How does a small helical protein grip a surface that mixes greasy side chains, positive charges and exposed backbone? This site on the addiction module toxin RelE, from Eubacteriales, presents all three across a helix and its neighbouring loops. A binder must cover the nonpolar parts while compensating any polar group it separates from water.

Target sequence: MVDGGQSGGSRPICRRLSQASFRIYRGKRGDAMMRTIKIYVPPGQPGPLLEFLPTLDEKLRRKLLQQIVRLSQIHLCDLKEPHFKHFVLEKYNQLYELREKNKVLARIIFTIRDGDIILLAPFIKRQPRDTMKALEQSLKMLADIRDAPEFAVNMKWEEYL

Starting minibinder, 65 residues: QNSSSQSAQELRNMIAFIRAMIRYLERELKKSGSGDDSKEIRALLAHARARLPEAERELRRRQQQ

Predicted complex (target, then binder):
């Protein structure tokens, strides 16, 4: 049982005033007010997300894009079912899954680094092995980004008109 | 100088991202009309609109140092 009453009401006031600037621009214990969305784009290619989104029907694409906007604004403690999953197995515990559906189940694996969201492998889930394939693809994308950070590119919303 | 320049550039990138998000959400709102989708879009739009001036003020503060 957490006892937040040691100093009671004075702690929330001090913490909020001192951390207001961090809430705008940095993910800190999940208190980010807005996070930039980046996508994986290797050189010379449009990248998996830009290739994936046009393959969806319009309704599902719009729902997925709106969920990505919500993801940029959400507190980390609200990253939970039904629209989000955090993978708990040690190998994948840096990864999350964004979920939407309309006749088919659309998924996007993502991670959070330095307050930024990085969208990785998108996929349609038909079988459990599709998720495992996407997780492994996403680890490879993260390795690419570790070696070449420019592969994590700011999402340009105008391209999803 | 580099670290100061990088921080301001990160804020400029965030501001551009928020502005682009606002334009996108405004377009989506026109498509949705007054349905349940428009309620959610309006909430996302209000949040982004509130965050923009905060980021702009912080950028100005850093540029005056």
């Amino acid at each position: 049982m957490v006892d937040g009453g040691q100093s009671g009401g004075s702690r929330p006031i001090c913490r909020r005033l001192s951390q207001a600037s961090f809430r705008i621009y940095r993910g800190k214990r999940g208190d980010a007010m807005m996070r930039t969305i980046k996508i994986y784009v290797p050189p010379g290619q449009p990248g998996p997300l830009l290739e994936f989104l046009p393959t969806l029907d319009e309704k599902l694409r719009r729902k997925l894009l709106q969920q990505i906007v919500r993801l940029s604004q959400i507190h980390l403690c609200d990253l939970k079912e039904p629209h989000f999953k955090h993978f708990v197995l040690e190998k994948y515990n840096q990864l999350y899954e964004l979920r939407e559906k309309n006749k088919v189940l659309a998924r996007i694996i993502f991670t959070i680094r330095d307050g930024d969201i990085i969208l990785l492998a998108p996929f349609i889930k038909r079988q459990p092995r599709d998720t495992m394939k996407a997780l492994e693809q996403s680890l490879k994308m993260l390795a690419d980004i570790r070696d070449a950070p420019e592969f994590a590119v700011n999402m340009k919303w105008e391209e999803y008109l | 100088q580099n670290s100061s320049s990088q921080s301001a550039q990160e804020l400029r990138n965030m501001i551009a991202f928020i502005r682009a998000m606002i334009r996108y959400l405004e377009r989506e709102l026109k498509k949705s009309g007054s349905g349940d989708d428009s309620k959610e879009i309006r909430a996302l739009l209000a949040h982004a609109r509130a965050r923009l001036p905060e980021a702009e003020r912080e950028l100005r503060r850093r540029q005056q140092q």

All structures and binding changes here come from computational modelling, and none is measured.

Initially, the binder's first helix lies across target Met34, Val69 and Trp157, while its second meets target Met33, Arg70 and Gln73. Each round alters the baseline, meaning the best design so far, and is compared with it.

Q: Does E28D/L44V hurt binding?

A: Yes, predicted binding falls sharply, and no reliable pose emerges. In the baseline, binder Glu28 forms a salt bridge with target Arg62, and binder Leu44 rests on target Val69 and Arg70. Both substitutions shorten the side chain, so lost reach is plausible, but the blame cannot be divided.

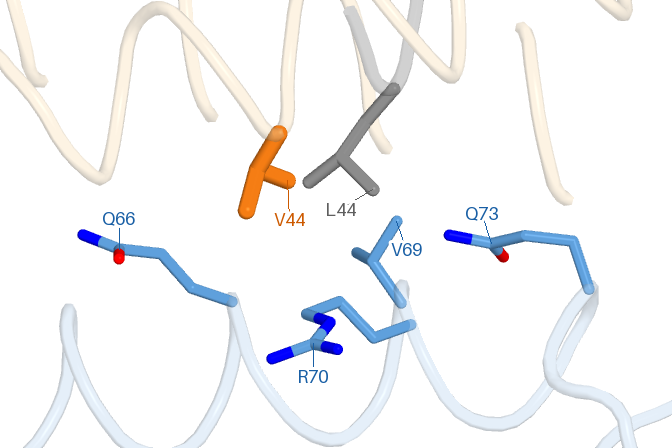
L44V near target Val69, Arg70 and Gln73, with the old side chain gray, the new one orange and target residues blue. In every panel, a dashed line is a polar contact in that particular model; a bond that most other predictions lack is treated as absent in the text.

Q: If the binder carried M14E, would its binding get stronger?

A: No, it is predicted to weaken instead. Met14, on the binder's first helix, lies against target Met34, Arg35 and Thr36, whereas glutamate finds no lasting partner. A charge probably suits this loop surface poorly, and a new contact between binder His47 and target Met34 does not compensate.

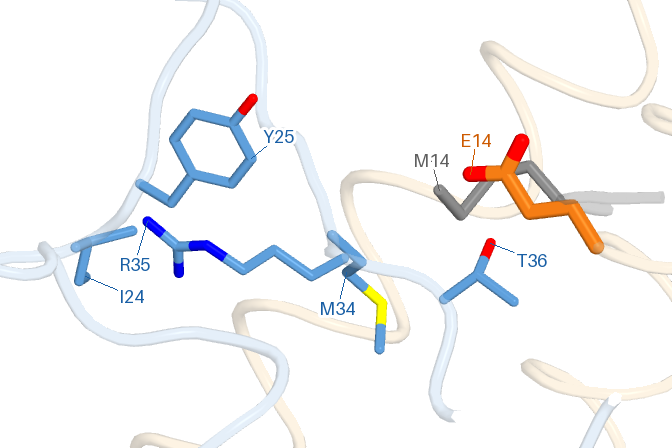
M14E beside target Met34, Arg35 and Thr36.

Q: Does R27W make this a better binder?

A: No, the model makes it a far worse one. Binder Arg27 hydrogen-bonds to the backbone of target Leu161, and the variant cannot be placed with confidence. A rigid indole probably cannot reproduce the reach of arginine's flexible, charged side chain.

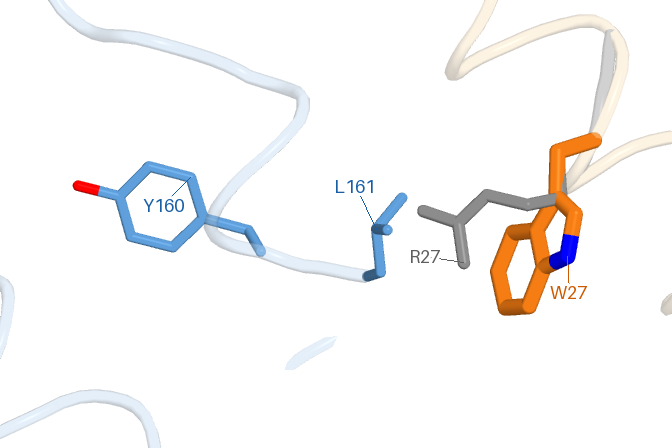
R27W overlaid on the earlier pose, near target Tyr160 and Leu161.

Q: M14S/E28D: keep or toss?

A: Toss; computed binding worsens greatly, and the pose becomes uncertain. Serine is probably too small to cover target Met34 and Arg35 as methionine does, while aspartate may fall short of target Arg62. E28D has now featured in two losses, though never alone.

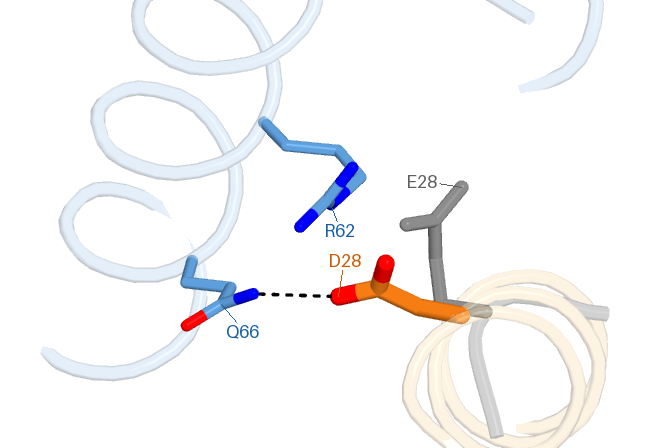
E28D beside target Arg62 and Gln66.

Q: Is it true that I18P/E28T would leave binding unaffected?

A: No, binding is expected to drop steeply. Binder Pro18 retains isoleucine's contact with target Met34, but binder Thr28 only grazes target Arg62, losing the salt bridge. The pose shifts, and binder Ala48 also meets target Met34. Proline's tendency to disrupt helices may add to the cost of the missing charge.

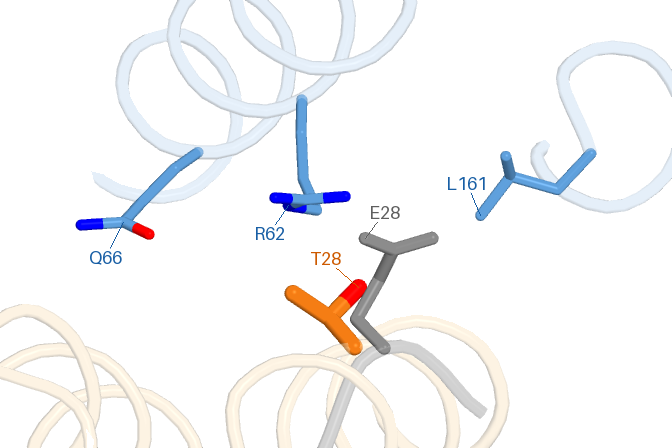
E28T with target Arg62, Gln66 and Leu161.

Q: Does E40Q hurt binding?

A: No, predicted binding is essentially unchanged, so the baseline stands. Glu40, on the binder's second helix, forms a salt bridge with target Arg70, while glutamine merely brushes target Gln66. This ion pair seems to add little, perhaps because water solvates its partners about as well.

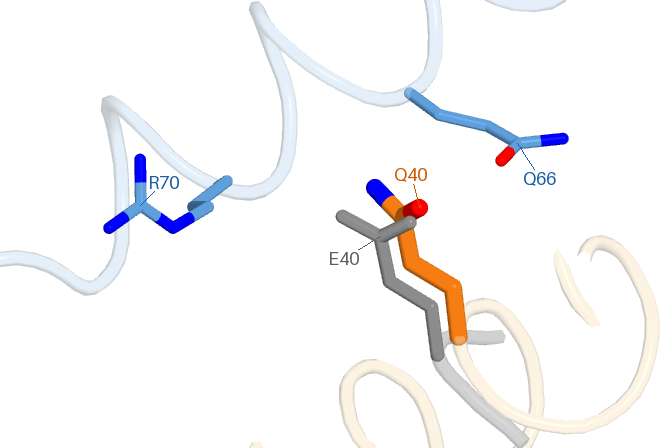
E40Q near target Gln66 and Arg70.

Q: If the binder carried M21Y/L44W, would it bind more strongly?

A: No, modelled binding weakens greatly, with no dependable pose. Binder Met21 fits among target Met34, Val69 and Trp157, and binder Leu44 touches the same valine from the other helix. Bulky rings may overcrowd this region, although either substitution could be responsible.

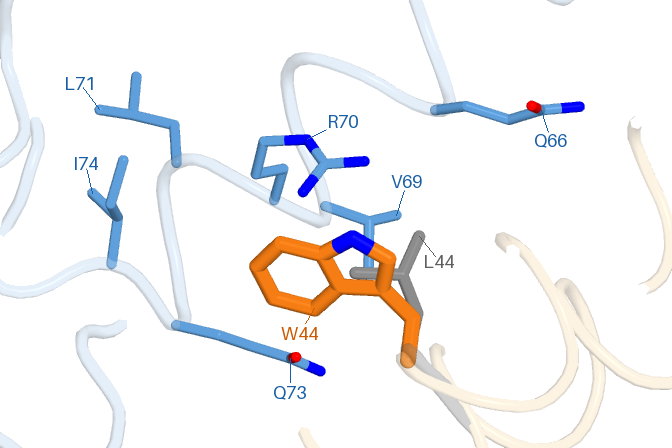
L44W overlaid on the earlier pose, near target Val69, Arg70 and Gln73.

Q: Does I18V/L25G make this a better binder?

A: No, a far worse one by prediction, and its placement is unresolved. Binder Ile18 covers target Met34, and binder Leu25 covers target Val69. Both substitutions remove nonpolar surface, and glycine also favors unwinding, so the packing and the first helix itself may both suffer.

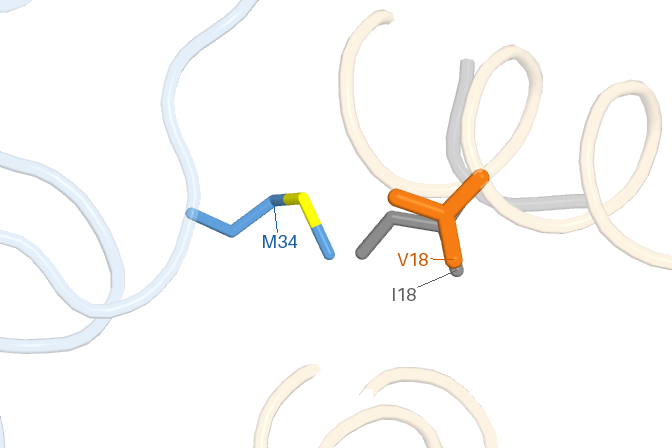
I18V overlaid on the earlier pose, beside target Met34.

Q: Y24F/R51Y: keep or toss?

A: Keep; predicted binding improves, and both substitutions enter the baseline. Binder Phe24 preserves tyrosine's contacts with target Leu65, Val69 and Trp157 and adds target Gln66 and Leu161. Where binder Arg51 meets only target Met34, Tyr51 spans target Ala32 through Met34 and hydrogen-bonds to the backbone of target Phe22. Binder Glu28 also gains a hydrogen bond to target Gln66. Shedding a hydroxyl and a charge plausibly suits these nonpolar patches, but neither substitution can claim the gain alone.

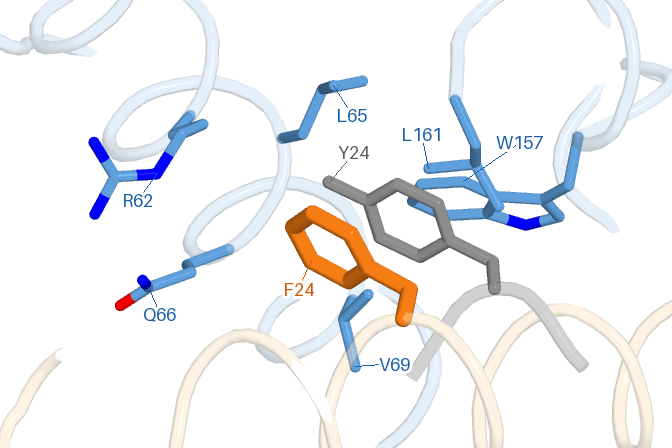
Y24F among target Leu65, Gln66, Val69, Trp157 and Leu161.

Q: Is it true that H47D would leave binding unaffected?

A: No, computed binding drops sharply. His47, on the binder's second helix, touches target Ala32 and Gln73 and hydrogen-bonds to the backbone of target Met33. Aspartate retains only a glancing contact with that glutamine. It probably fails because it offers neither a ring for packing nor a side-chain hydrogen-bond donor.

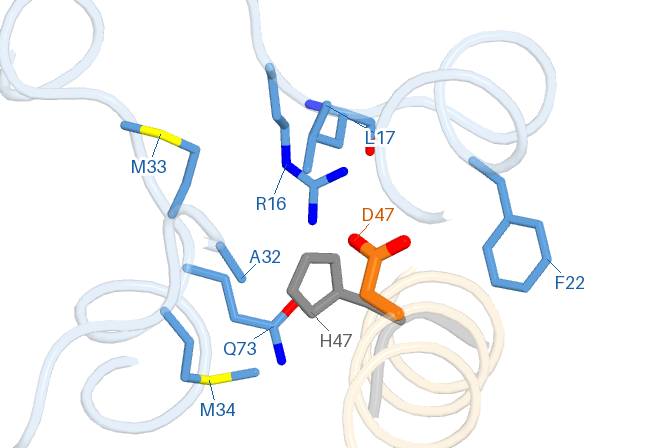
H47D near target Ala32, Met33 and Gln73.

Q: Does M21Y/F24I hurt binding?

A: Yes, badly, according to the model, which settles on no convincing pose. Binder Met21 and Phe24 both lie against target Val69, with the ring also reaching target Leu65 and Trp157. Tyrosine may crowd one position while branched isoleucine underfills the other, but their effects are not separated.

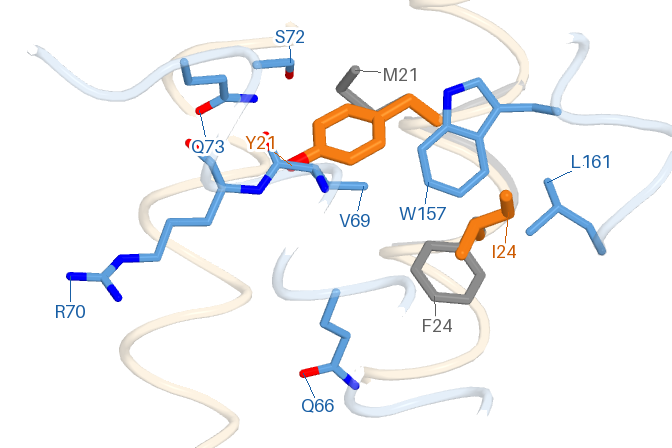
M21Y/F24I overlaid on the earlier pose, near target Val69 and Trp157.

Q: If the binder carried F24L/H47F, would its binding get stronger?

A: No, it is expected to weaken greatly, and the bound arrangement is unclear. Leucine offers less surface than binder Phe24 to target Leu65 and Trp157. Phenylalanine, replacing binder His47, has no side-chain group to bond with the backbone of target Met33. Either loss could matter.

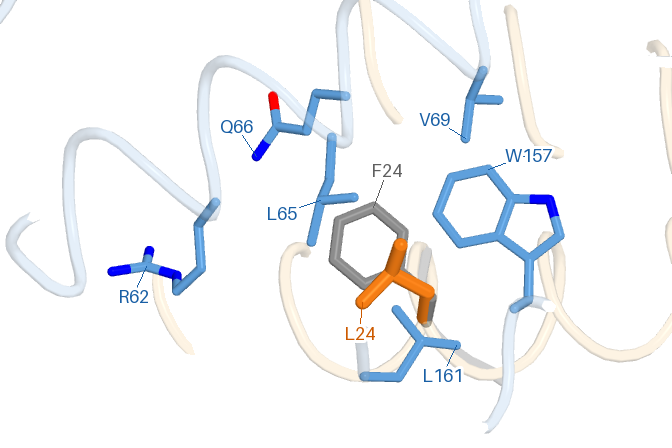
F24L overlaid on the earlier pose, near target Leu65, Val69 and Trp157.

Q: Does F24Q make this a better binder?

A: No, it is predicted to be far worse. The binder adopts a different pose, in which its Gln24 only skims target Arg62 and all the ring's packing is gone. This single substitution suggests that the patch around target Val69 and Trp157 needs a nonpolar partner here.

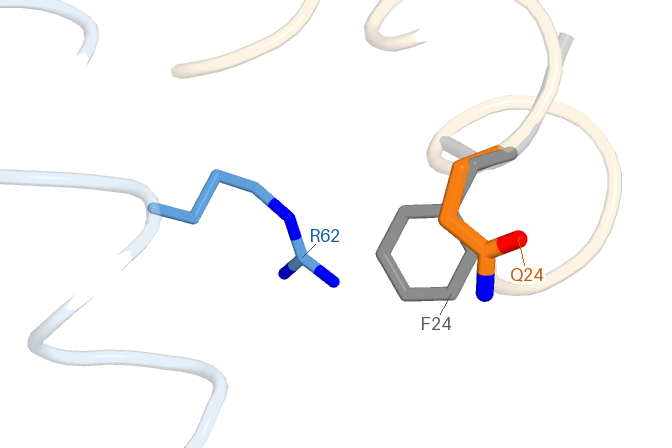
F24Q near target Arg62, with the old binder overlaid on the new pose.

Q: L11F/L25K: keep or toss?

A: Toss; modelled binding is much poorer, with no trustworthy pose. Binder Leu11 hardly reaches target Phe22 and Ile24, whereas binder Leu25 sits on target Val69. Burying lysine's charge against valine is a likely cost, though the added phenylalanine may contribute.

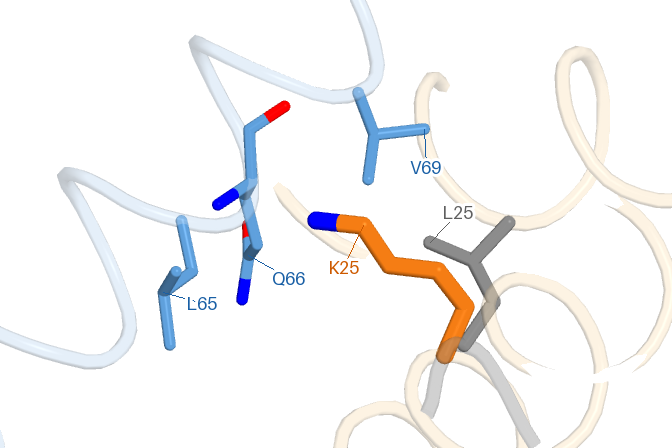
L25K overlaid on the earlier pose, near target Leu65, Gln66 and Val69.

Q: Is it true that F17Q would leave binding unaffected?

A: No, predicted binding rises, and F17Q joins the baseline. Phe17, on the binder's first helix, rests against target Ile37, Ser72 and Trp157. Glutamine still touches target Ile37 and Trp157 and adds hydrogen bonds to the backbones of target Ile37 and Met155. Its amide can both donate and accept, apparently satisfying groups that a phenyl ring can only cover. Nearby contacts also adjust: binder Met21 gains target Trp157, and binder Phe24 trades target Leu161 for Tyr160.

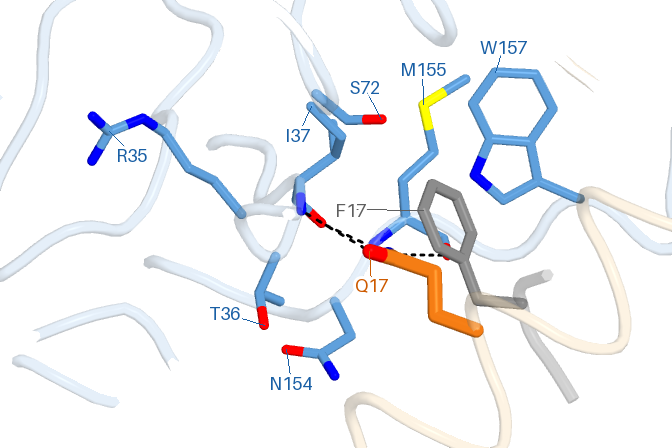
F17Q among target Ile37, Ser72, Met155 and Trp157.

Q: Does M14Q hurt binding?

A: No, computed binding is essentially unchanged, and the baseline keeps Met14. Packing against target Phe22, Met34 and Arg35 gives way to a hydrogen bond with the backbone of target Met34. That bond may repay the lost packing, which glutamate fails to do in the starting design.

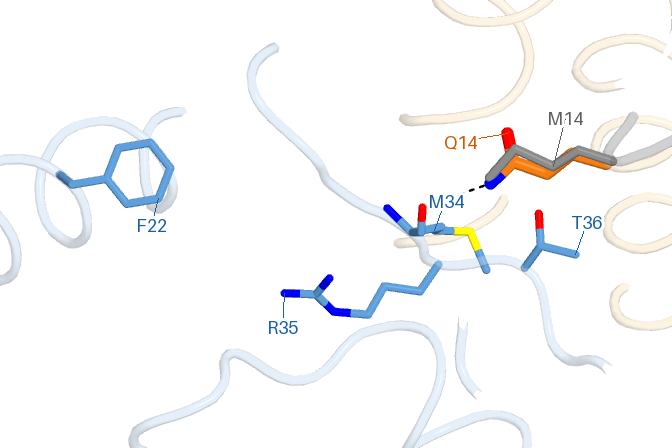
M14Q beside target Phe22, Met34 and Arg35.

Q: If the binder carried A43D, would it bind more strongly?

A: No, predicted binding stays about the same, so the substitution is not retained. Ala43, on the binder's second helix, scarcely meets target Gln73, and aspartate makes no persistent contact. Its charge probably remains in water.

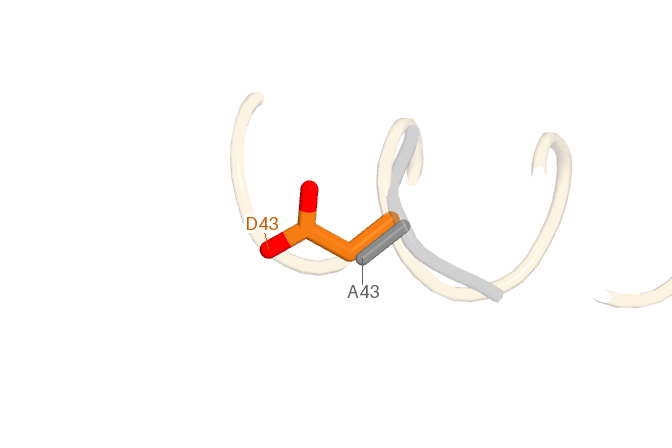
A43D, with no target residue close enough to draw.

Q: Does S3P make this a better binder?

A: No, the model finds little difference, and the baseline stands. Position 3 lies in a loop at the binder's start, where neither residue steadily engages the target and proline presumably has no helix to disturb.

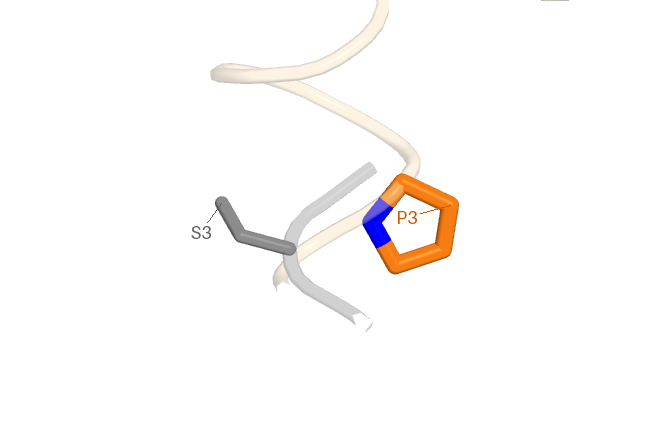
S3P, with the old binder overlaid on the new pose and no target residue nearby.

Q: Y51L: keep or toss?

A: Either; predicted binding is about the same, and the baseline keeps Tyr51. Leucine preserves the contacts with target Ala32, Met33 and Met34 and adds target Phe22 and Ile24, while contacts elsewhere come and go. Nonpolar coverage of this loop seems sufficient without an aromatic ring.

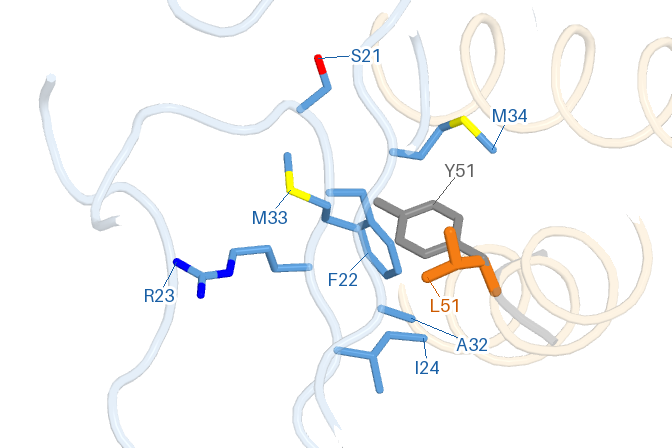
Y51L among target Phe22, Ile24, Ala32, Met33 and Met34.

The best design carries F17Q/Y24F/R51Y and is predicted to bind far better than the start, with a confidently modelled interface.

Final sequence: QNSSSQSAQELRNMIAQIRAMIRFLERELKKSGSGDDSKEIRALLAHARAYLPEAERELRRRQQQ

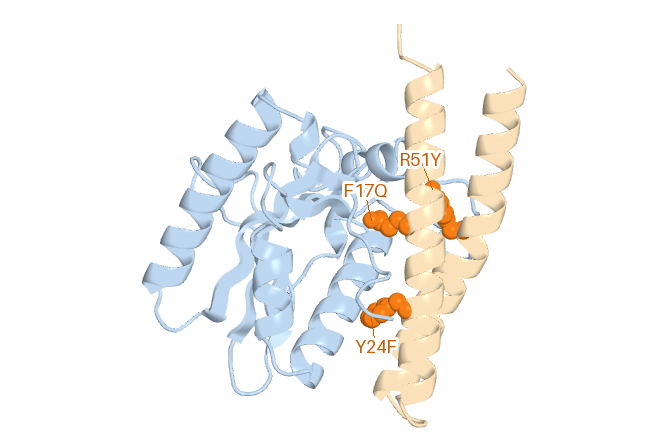
The final complex, with the target pale blue, the binder pale orange and side chains that differ from the start as orange spheres.

The predictions favor a nonpolar core over target Met34, Leu65, Val69 and Trp157. Binder Phe24 has the clearest support there, while binder Ile18, Met21, Leu25 and Leu44 appear worth preserving on the evidence of paired substitutions only. Binder position 51 accepts tyrosine or leucine against the target's loop, and position 14 accepts methionine or neutral glutamine.

Where the target exposes backbone, the predictions favor hydrogen-bonding side chains: binder Gln17 for target Ile37 and Met155, binder His47 for target Met33, and binder Arg27 for target Leu161. Binder Glu28 seems useful opposite target Arg62, although it is never changed alone, whereas the charge on binder Glu40 appears dispensable. The modelled results argue against acids at binder positions 14 and 47, glutamine at 24 and tryptophan at 27, and more tentatively against enlarging, shrinking or charging the core, or putting proline or glycine within the first helix.